A binder for this site on an Immunity protein 30 domain-containing protein from Morganellaceae faces a mixed surface, where oily and aromatic side chains lie among amides, acids and lysines. Covering the oily groups releases water favorably, but burying a polar group is costly unless it finds a new partner.

The target's sequence is: MNLIEDLEKSSSMDSPESIRIFSNTLQKMAESKDKKYLPIILNYLDDESEYTDMMKEIMGMAESFEAIDYVSTIIGFNEVLQKKALDWLDIIHYRITNSEKHIDIYKNILTNSPNKEEVKEYLYRFLDNNPEKQKAISFILSC

The starting minibinder, 64 residues long, is: MSLFEKFEKAIENAPPEVREKFEKLMEKYKKLFGEETAEGIFLALLINPKGNELVREIIKELKK

Backbone model:
């Protein structure tokens, strides 16, 4: 059985059944805890999607992975998510910055990341829109 | 044959400029995530390329 093939076949979400299969397939991917599925799950975040409840479920599924895997994927996938899911990416960062554990992990991963400068530019924009997160973002950016 | 294996075969037969774009993208994701996760990311982009113009270009060239 191939969860990726099942996901691809149902991803059009053009019927109640395909929506259900799509959601169930994503849930199976998350329940496996195989980190290769994490970017697959996150790649379906989409600011243009009318399926807001599905988008919230996708965020919850991604958050169910180990924190280091989750944060590293958000950092590494930043460019892709900025282009199609910026609103959801902002919500993700708001939730991350509510957790000292995730803030510590974020700083440690970002320090050594090859896309560090791109992510820093995003974080400054995030802070402009969320000034109450100044302490968290200043800590992440303190190298 | 898996979707990733089908794609890899198509890349092997692709024009050199398409192979170079693919290889650069794979190296980027390998540096960011490690090899196993990079394969998962590329599969993700193949099945849902929205928002990634480079991947859309690669897919378009491979279908020629």
């Amino acid at each position: 059985m191939n969860l990726i093939e099942d996901l691809e076949k149902s991803s059009s979400m053009d019927s109640p059944e395909s929506i259900r299969i799509f959601s169930n397939t994503l849930q199976k991917m998350a329940e496996s805890k195989d980190k290769k599925y994490l970017p697959i799950i996150l790649n379906y975040l989409d600011d243009e999607s009318e399926y807001t409840d599905m988008m919230k479920e996708i965020m919850g599924m991604a958050e169910s992975f180990e924190a280091i895997d989750y944060v590293s994927t958000i950092i590494g996938f930043n460019e892709v998510l900025q282009k199609k899911a910026l609103d959801w990416l902002d919500i993700i960062h708001y939730r991350i910055t509510n957790s000292e554990k995730h803030i510590d992990i974020y700083k440690n991963i970002l320090t050594n990341s090859p896309n560090k400068e791109e992510v820093k530019e995003y974080l400054y924009r995030f802070l402009d829109n969320n000034p109450e997160k100044q302490k968290a973002i200043s800590f992440i950016l303190s190298c | 044959m898996s979707l990733f294996e089908k794609f890899e075969k198509a890349i092997e037969n692709a024009p050199p400029e398409v192979r170079e774009k693919f290889e650069k993208l794979m190296e980027k994701y390998k540096k960011l995530f490690g090899e196993e996760t990079a394969e998962g990311i590329f599969l993700a982009l193949l099945i849902n390329p929205k928002g990634n113009e480079l991947v859309r270009e690669i897919i378009k060239e491979l279908k020629k």

Every structure here is modeled, and every verdict on binding is a prediction from that model, not a measurement.

## L32I

Is the L32I variant going to bind the target worse? No, it is predicted to bind about equally. In binder helix 2, L32 rests against target G76, P114 and N115. Isoleucine keeps the first two contacts, while binder F33 picks up target S72. Either oily shape seems acceptable, and the starting design remains the running best.

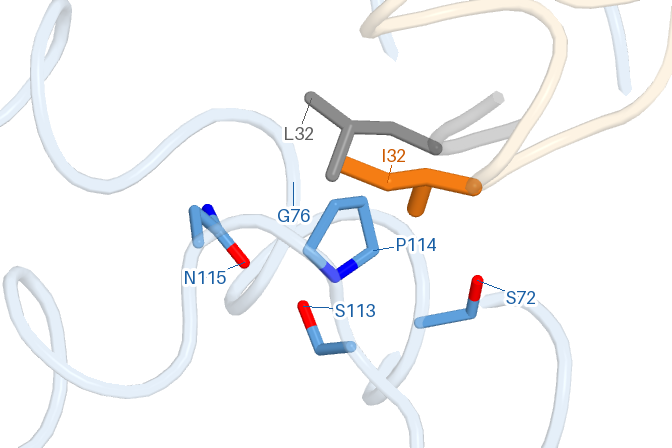
L32I near target G76, P114 and N115, with the old side chain gray, the new one orange and target residues blue. The close-ups each come from a single predicted structure, whose polar contacts are dashed; a bond that most other predictions lack is treated as absent in the text.

## A44E

In which direction does A44E push binding? Downward, by prediction, so it is dropped. A44, in binder helix 3, nestles against target I40 and N43, and its backbone hydrogen-bonds to N43. With glutamate, the binder cannot be placed reliably. This snug spot probably has little room for a long, charged side chain.

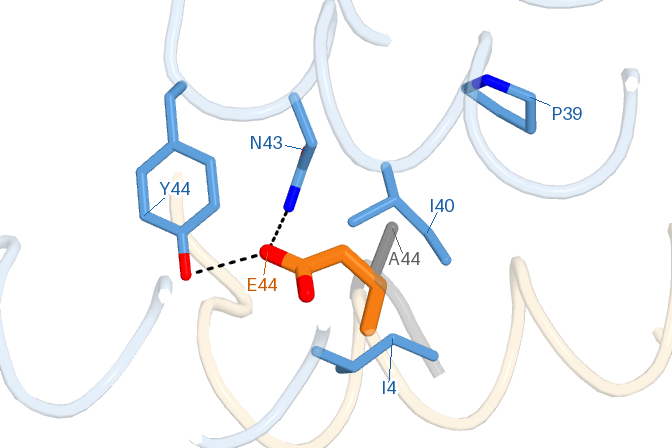
A44E near target P39, I40 and N43.

## G40F

Would the G40F variant bind the target less well than the running best? No, it is expected to bind better. Glycine in binder helix 3 only grazes target K36, P39 and I40, whereas phenylalanine lies against target I4, K36, Y37 and I40. The ring probably covers enough nonpolar surface to outweigh lost packing of binder T37 on target P39 and binder A44 on target N43. Binder E36 also escapes the like charge of target D34. G40F is carried forward.

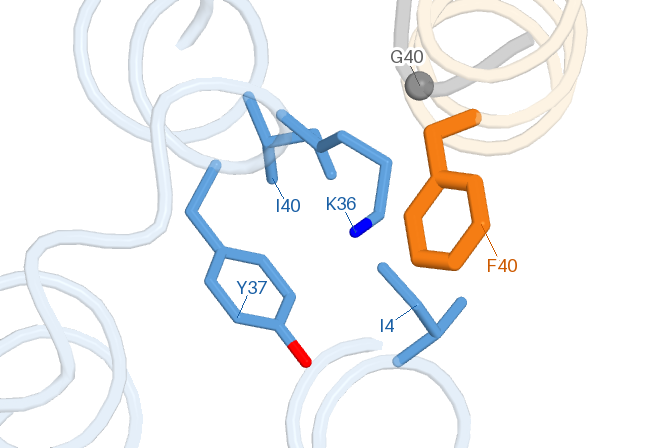
G40F among target I4, K36, Y37 and I40.

## L45V, I47S and N52H

Could you say whether L45V, I47S and N52H together are likely to hurt the interaction? Yes, they are predicted to hurt it badly, and none is kept. In binder helix 3, I47 leans on target E8 and L45 brushes target N43 and F77, while the binder's loop residue N52 just reaches target V80. The variant has no dependable docked arrangement. Shrinking two oily side chains may be responsible, but no mutation can be singled out.

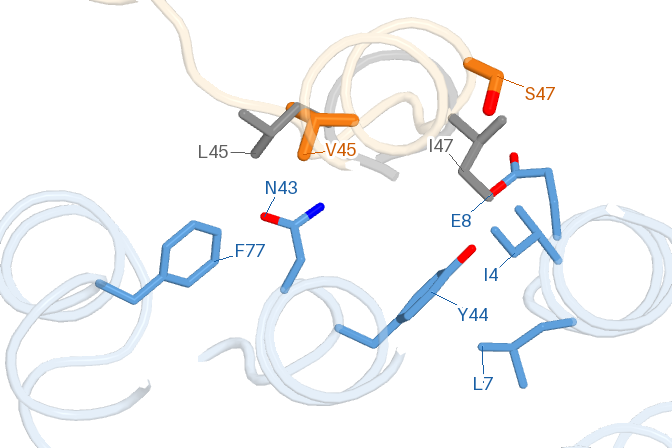
I47S and L45V near target E8, N43, Y44 and F77.

## E36D, I47S and N48K

Is binding lost with E36D, I47S and N48K? Yes, predicted binding declines steeply, and the running best stands. Binder E36, in helix 3, forms a salt bridge with target K36, and binder I47 meets target E8. The binder's loop residue N48 lies against target Y44 and hydrogen-bonds with target N43, using the backbone of each. The variant's position is uncertain, and disturbing any of these contacts could contribute.

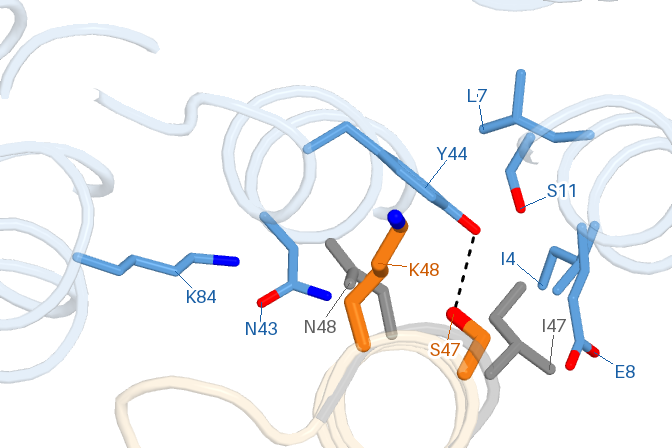
N48K and I47S near target E8, N43 and Y44.

## L32R, I41K and N48Q

In your view, do L32R, I41K and N48Q make the binder stick better? No, they make modeled binding far worse and are discarded. Binder L32 covers target G76, P114 and N115, while binder I41, in helix 3, meets target P39 and F77. No convincing complex emerges for the variant. Charges plausibly suit these largely nonpolar contacts poorly, and glutamine's extra carbon may misalign the hydrogen bonds to target N43.

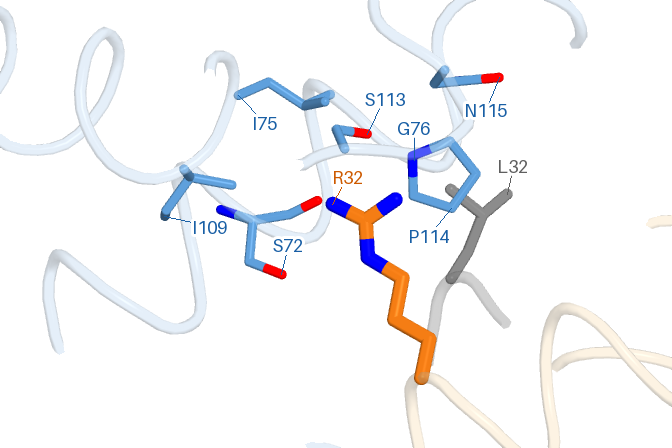
L32R laid onto the earlier design's pose, near target G76, P114 and N115.

## A44K and N48F

Is the variant with A44K and N48F going to bind worse? Yes, far worse in the prediction, so neither stays. Binder A44 and N48 both hydrogen-bond to target N43, touching target I40 and Y44 respectively. The new contacts cannot be trusted, but lysine may crowd the alanine's space, and phenylalanine has no amide to offer.

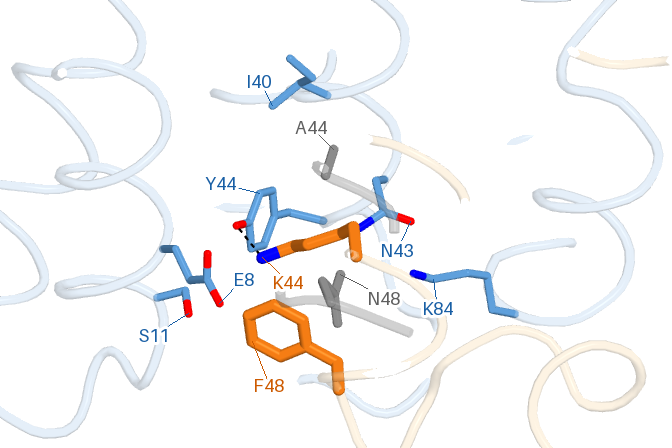
A44K and N48F near target I40, N43 and Y44.

## F33H, L45S and N48S

In which direction do F33H, L45S and N48S push binding? Sharply downward, as computed, leaving the running best unchanged. Binder F33, in helix 2, sits on target T73, G76 and F77, and binder L45 skims the same F77 ring. The variant settles into no clear placement. Polar replacements may cover this patch poorly, or serine may be too short to match binder N48's bonding to target N43.

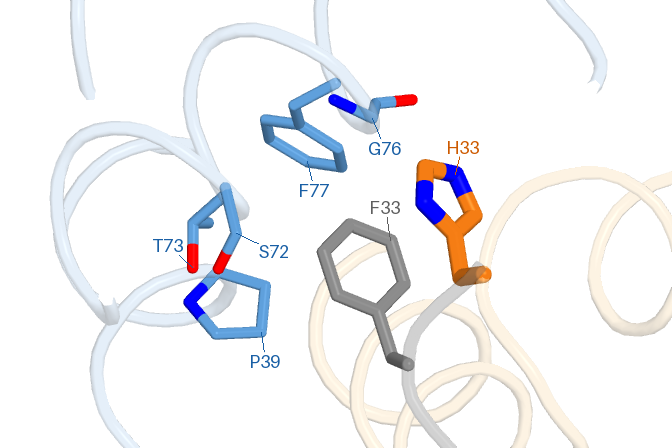
F33H near target T73, G76 and F77.

## L43M

Would the L43M variant bind less well than the running best? No, it is expected to bind about as well, and it is not adopted here. Flexible methionine in binder helix 3 turns a glancing contact with target I4 into fuller packing, but binder T37 leaves target K36. The two effects may cancel.

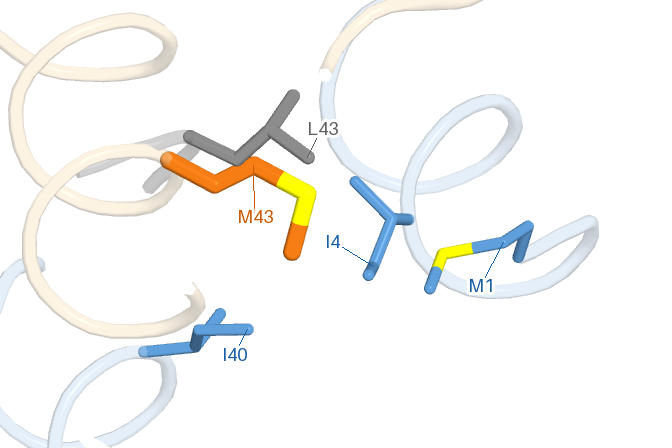
L43M near target M1, I4 and I40.

## F40K and G51E

Can you tell whether F40K with G51E is likely to hurt the interaction? Yes, the predicted harm is large, and the pair is rejected. Binder F40 spans target I4, K36, Y37 and I40, while G51, in the binder's loop, hardly reaches target K83 and K84. The variant cannot be docked with confidence. Swapping the ring for a positive charge beside target K36 is a plausible cause, though G51E may share the blame.

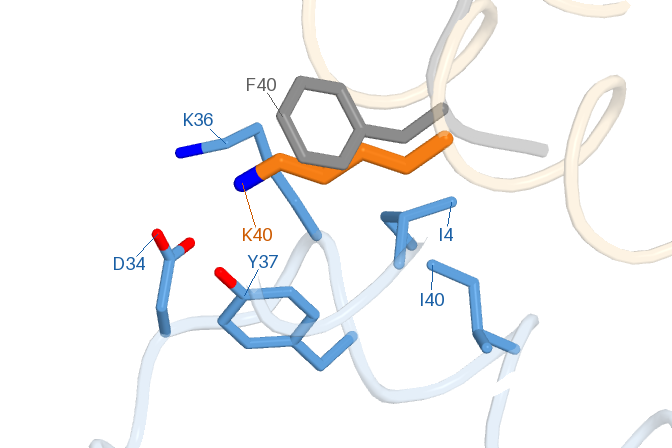
F40K laid onto the earlier design's pose, near target I4, K36, Y37 and I40.

## F40K and I47D

Is binding lost with F40K and I47D? Yes, computed binding falls greatly, so both are dropped. The binder gives up its ring beside target Y37 and places an acid where its I47 touches target E8. No reliable structure results, but each mutation may trade nonpolar packing for repulsion, from target K36 and E8 respectively.

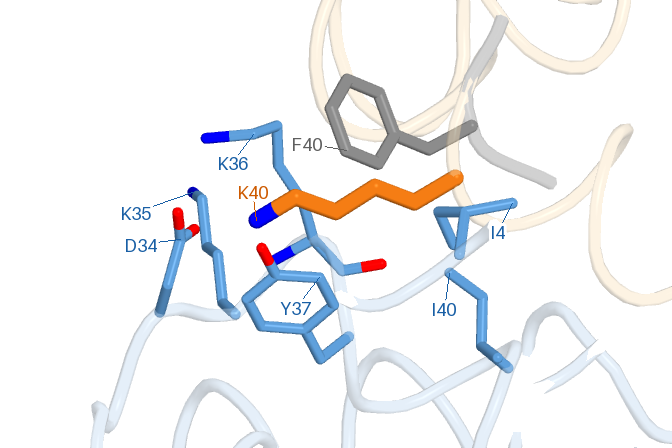
F40K overlaid on the earlier design's pose, near target K35, K36 and Y37.

## G51E

What is your view: does G51E alone make the binder stick better? No, it makes predicted binding worse, and the running best holds. An acid near target K83 and K84 looks attractive, yet it only grazes K83. Meanwhile binder K50 loses its packing on target D46 and its salt bridge to target E48, and binder T37 leaves target K36. Nearby opposite charges do not guarantee a salt bridge.

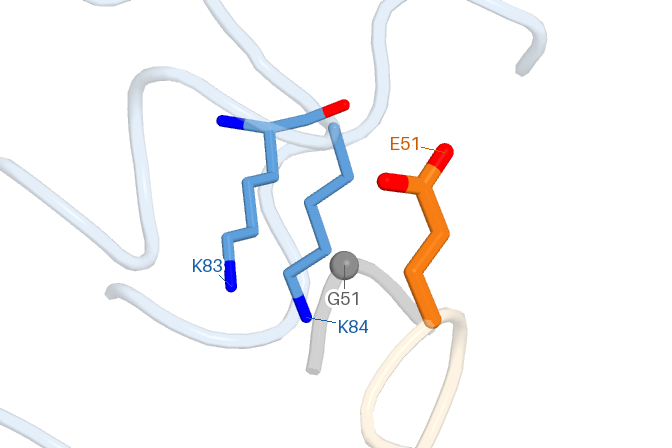
G51E near target K83 and K84.

## I47D and K50E

Is the variant with I47D and K50E going to bind worse? Yes, it is predicted to bind much worse and is set aside. Binder I47 contacts target E8, and the binder's loop residue K50 forms salt bridges with target D46 and E48. The variant's placement is unresolved, but both mutations put acids near acids, so repulsion is a reasonable inference.

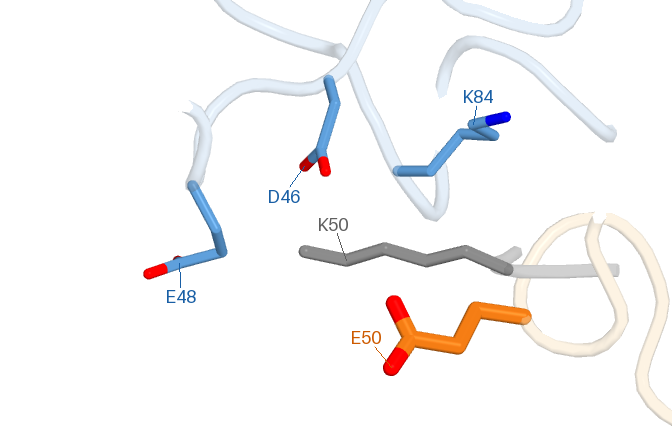
K50E near target D46, E48 and K84.

## I41A, L43M and G51E

In which direction do I41A, L43M and G51E push binding? Strongly upward, by prediction, and all three join the running best. Binder A41 retains isoleucine's contacts with target P39 and F77, binder M43 rests on target I4, and binder E51 now lies against target K84. Binder A44 gains target P39 and F77, and binder I47 gains target Y44.

Alone, L43M is neutral and G51E harmful, so perhaps the smaller alanine lets helix 3 settle closer. I41A is never tried alone, however, and the credit belongs to the combination. Binder K50 loses the same contacts as with G51E alone, so that loss does not by itself decide the outcome.

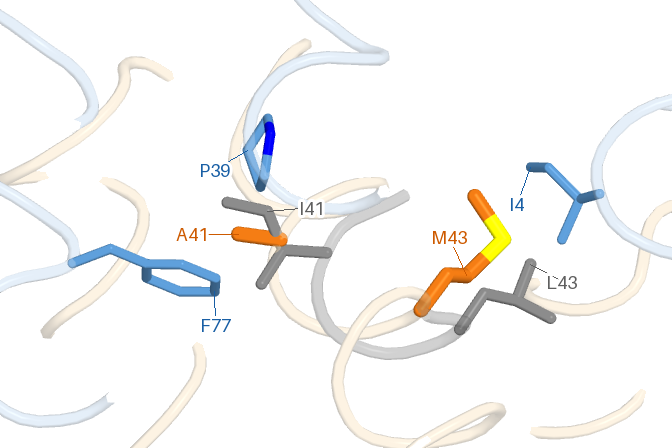
I41A and L43M near target I4, P39 and F77.

## A44L and K50P

Would the variant with A44L and K50P bind less well than the running best? Yes, far less well in the model, so neither is kept. Binder A44 is now enclosed by target P39, I40 and F77, and binder K50 hydrogen-bonds to the target backbone at N43 and L45. The variant finds no trustworthy fit. Leucine may be too bulky despite being oily, while proline cannot donate hydrogen bonds and may distort the loop.

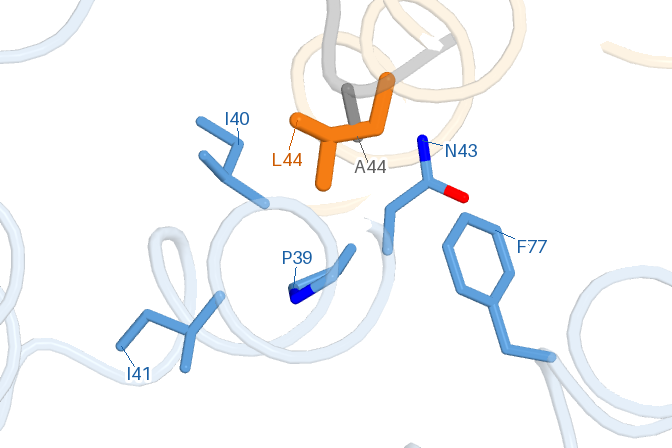
A44L laid onto the earlier design's pose, near target P39, I40, N43 and F77.

## K31R and N48L

Could you judge whether K31R with N48L is likely to hurt the interaction? Yes, it is expected to hurt severely, and the pair is dropped. In binder helix 2, residue 31 only skims target P114 either way. Binder L48 touches target N43 and Y44 but loses asparagine's hydrogen bonds, and binder K50 loses its bonds to the target backbone. N48L is the likelier cause, suggesting that packing cannot replace this polar network.

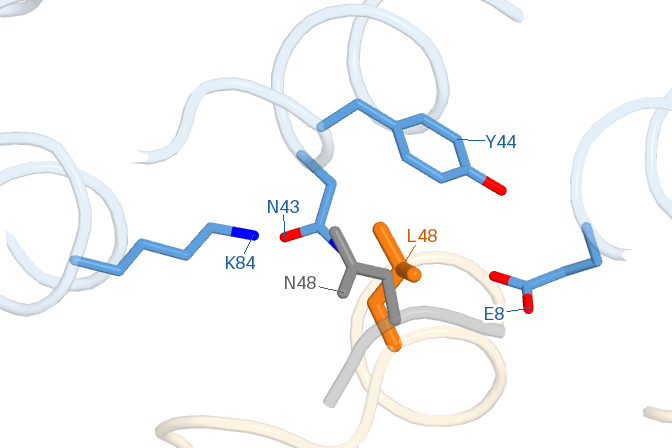
N48L near target N43, Y44 and K84.

## I47L and L54A

Is binding lost with I47L and L54A? No, predicted binding rises, and both are carried forward. Binder I47 touches target I4, E8 and Y44, whereas leucine touches target E8 and I40. Residue 54, in binder helix 4, has no lasting target contact before or after. Binder L3, A44 and K50 gain packing on target I4, N43 and D46 respectively, while binder F40 and M43 leave target I4, and F40 also leaves target I40. The interface seems to reseat, but these mixed changes do not show which mutation helps.

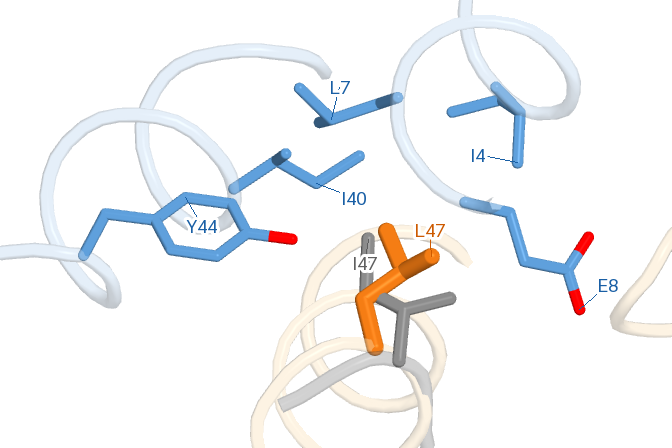
I47L near target I4, E8, I40 and Y44.

## Y29N

Would you expect Y29N to make the binder stick better? No, modeled binding stays roughly where it is, and tyrosine is retained. Y29, in binder helix 2, leans on target F77, while asparagine makes no consistent contact. Binder A41 also leaves target F77, and binder T37 leaves target K36. The contacts do not explain why these losses cost so little.

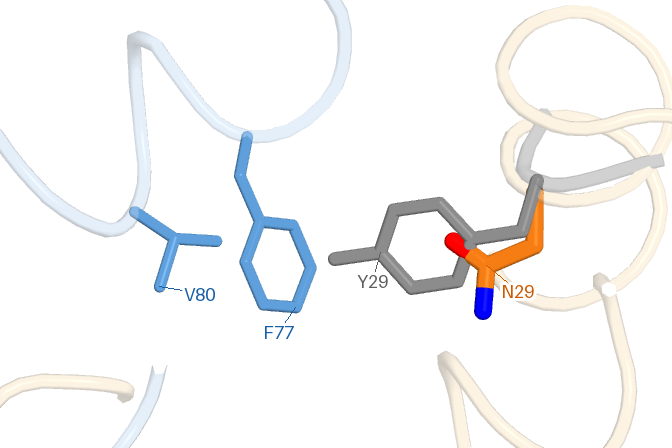
Y29N near target F77 and V80.

## What this target wants

The best design overall carries G40F, I41A, L43M, I47L, G51E and L54A. It is predicted to bind far better than the start, with a confidently modeled interface.

Its sequence is: MSLFEKFEKAIENAPPEVREKFEKLMEKYKKLFGEETAEFAFMALLLNPKENEAVREIIKELKK

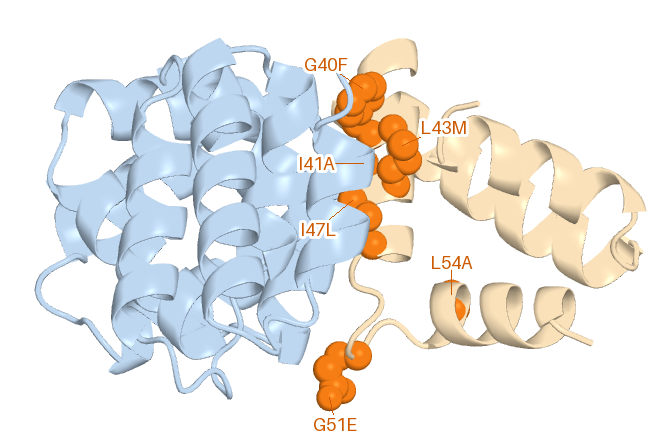
The whole final complex, with the target pale blue, the binder pale orange and side chains that differ from the start as orange spheres.

The predictions favor a closely fitting binder helix 3, with an aromatic ring at 40 against target K36 and Y37, alanines at 41 and 44 over target P39 and F77, and leucines at 45 and 47. Alanine at 41 and leucine at 47 earn their places only in combinations. In helix 2, leucine or isoleucine serves at 32, and the best design keeps F33 over target T73, G76 and F77.

In the binder's loop, the predictions favor asparagine at 48 for hydrogen bonding to target N43, and lysine at 50 facing target D46 and E48, although neither is ever mutated alone. Glutamate at 51 depends on its context. The predictions argue against bulk at 44, lysine at 40 or 41, serine or aspartate at 47, an acid or proline at 50, and giving up the asparagine at 48.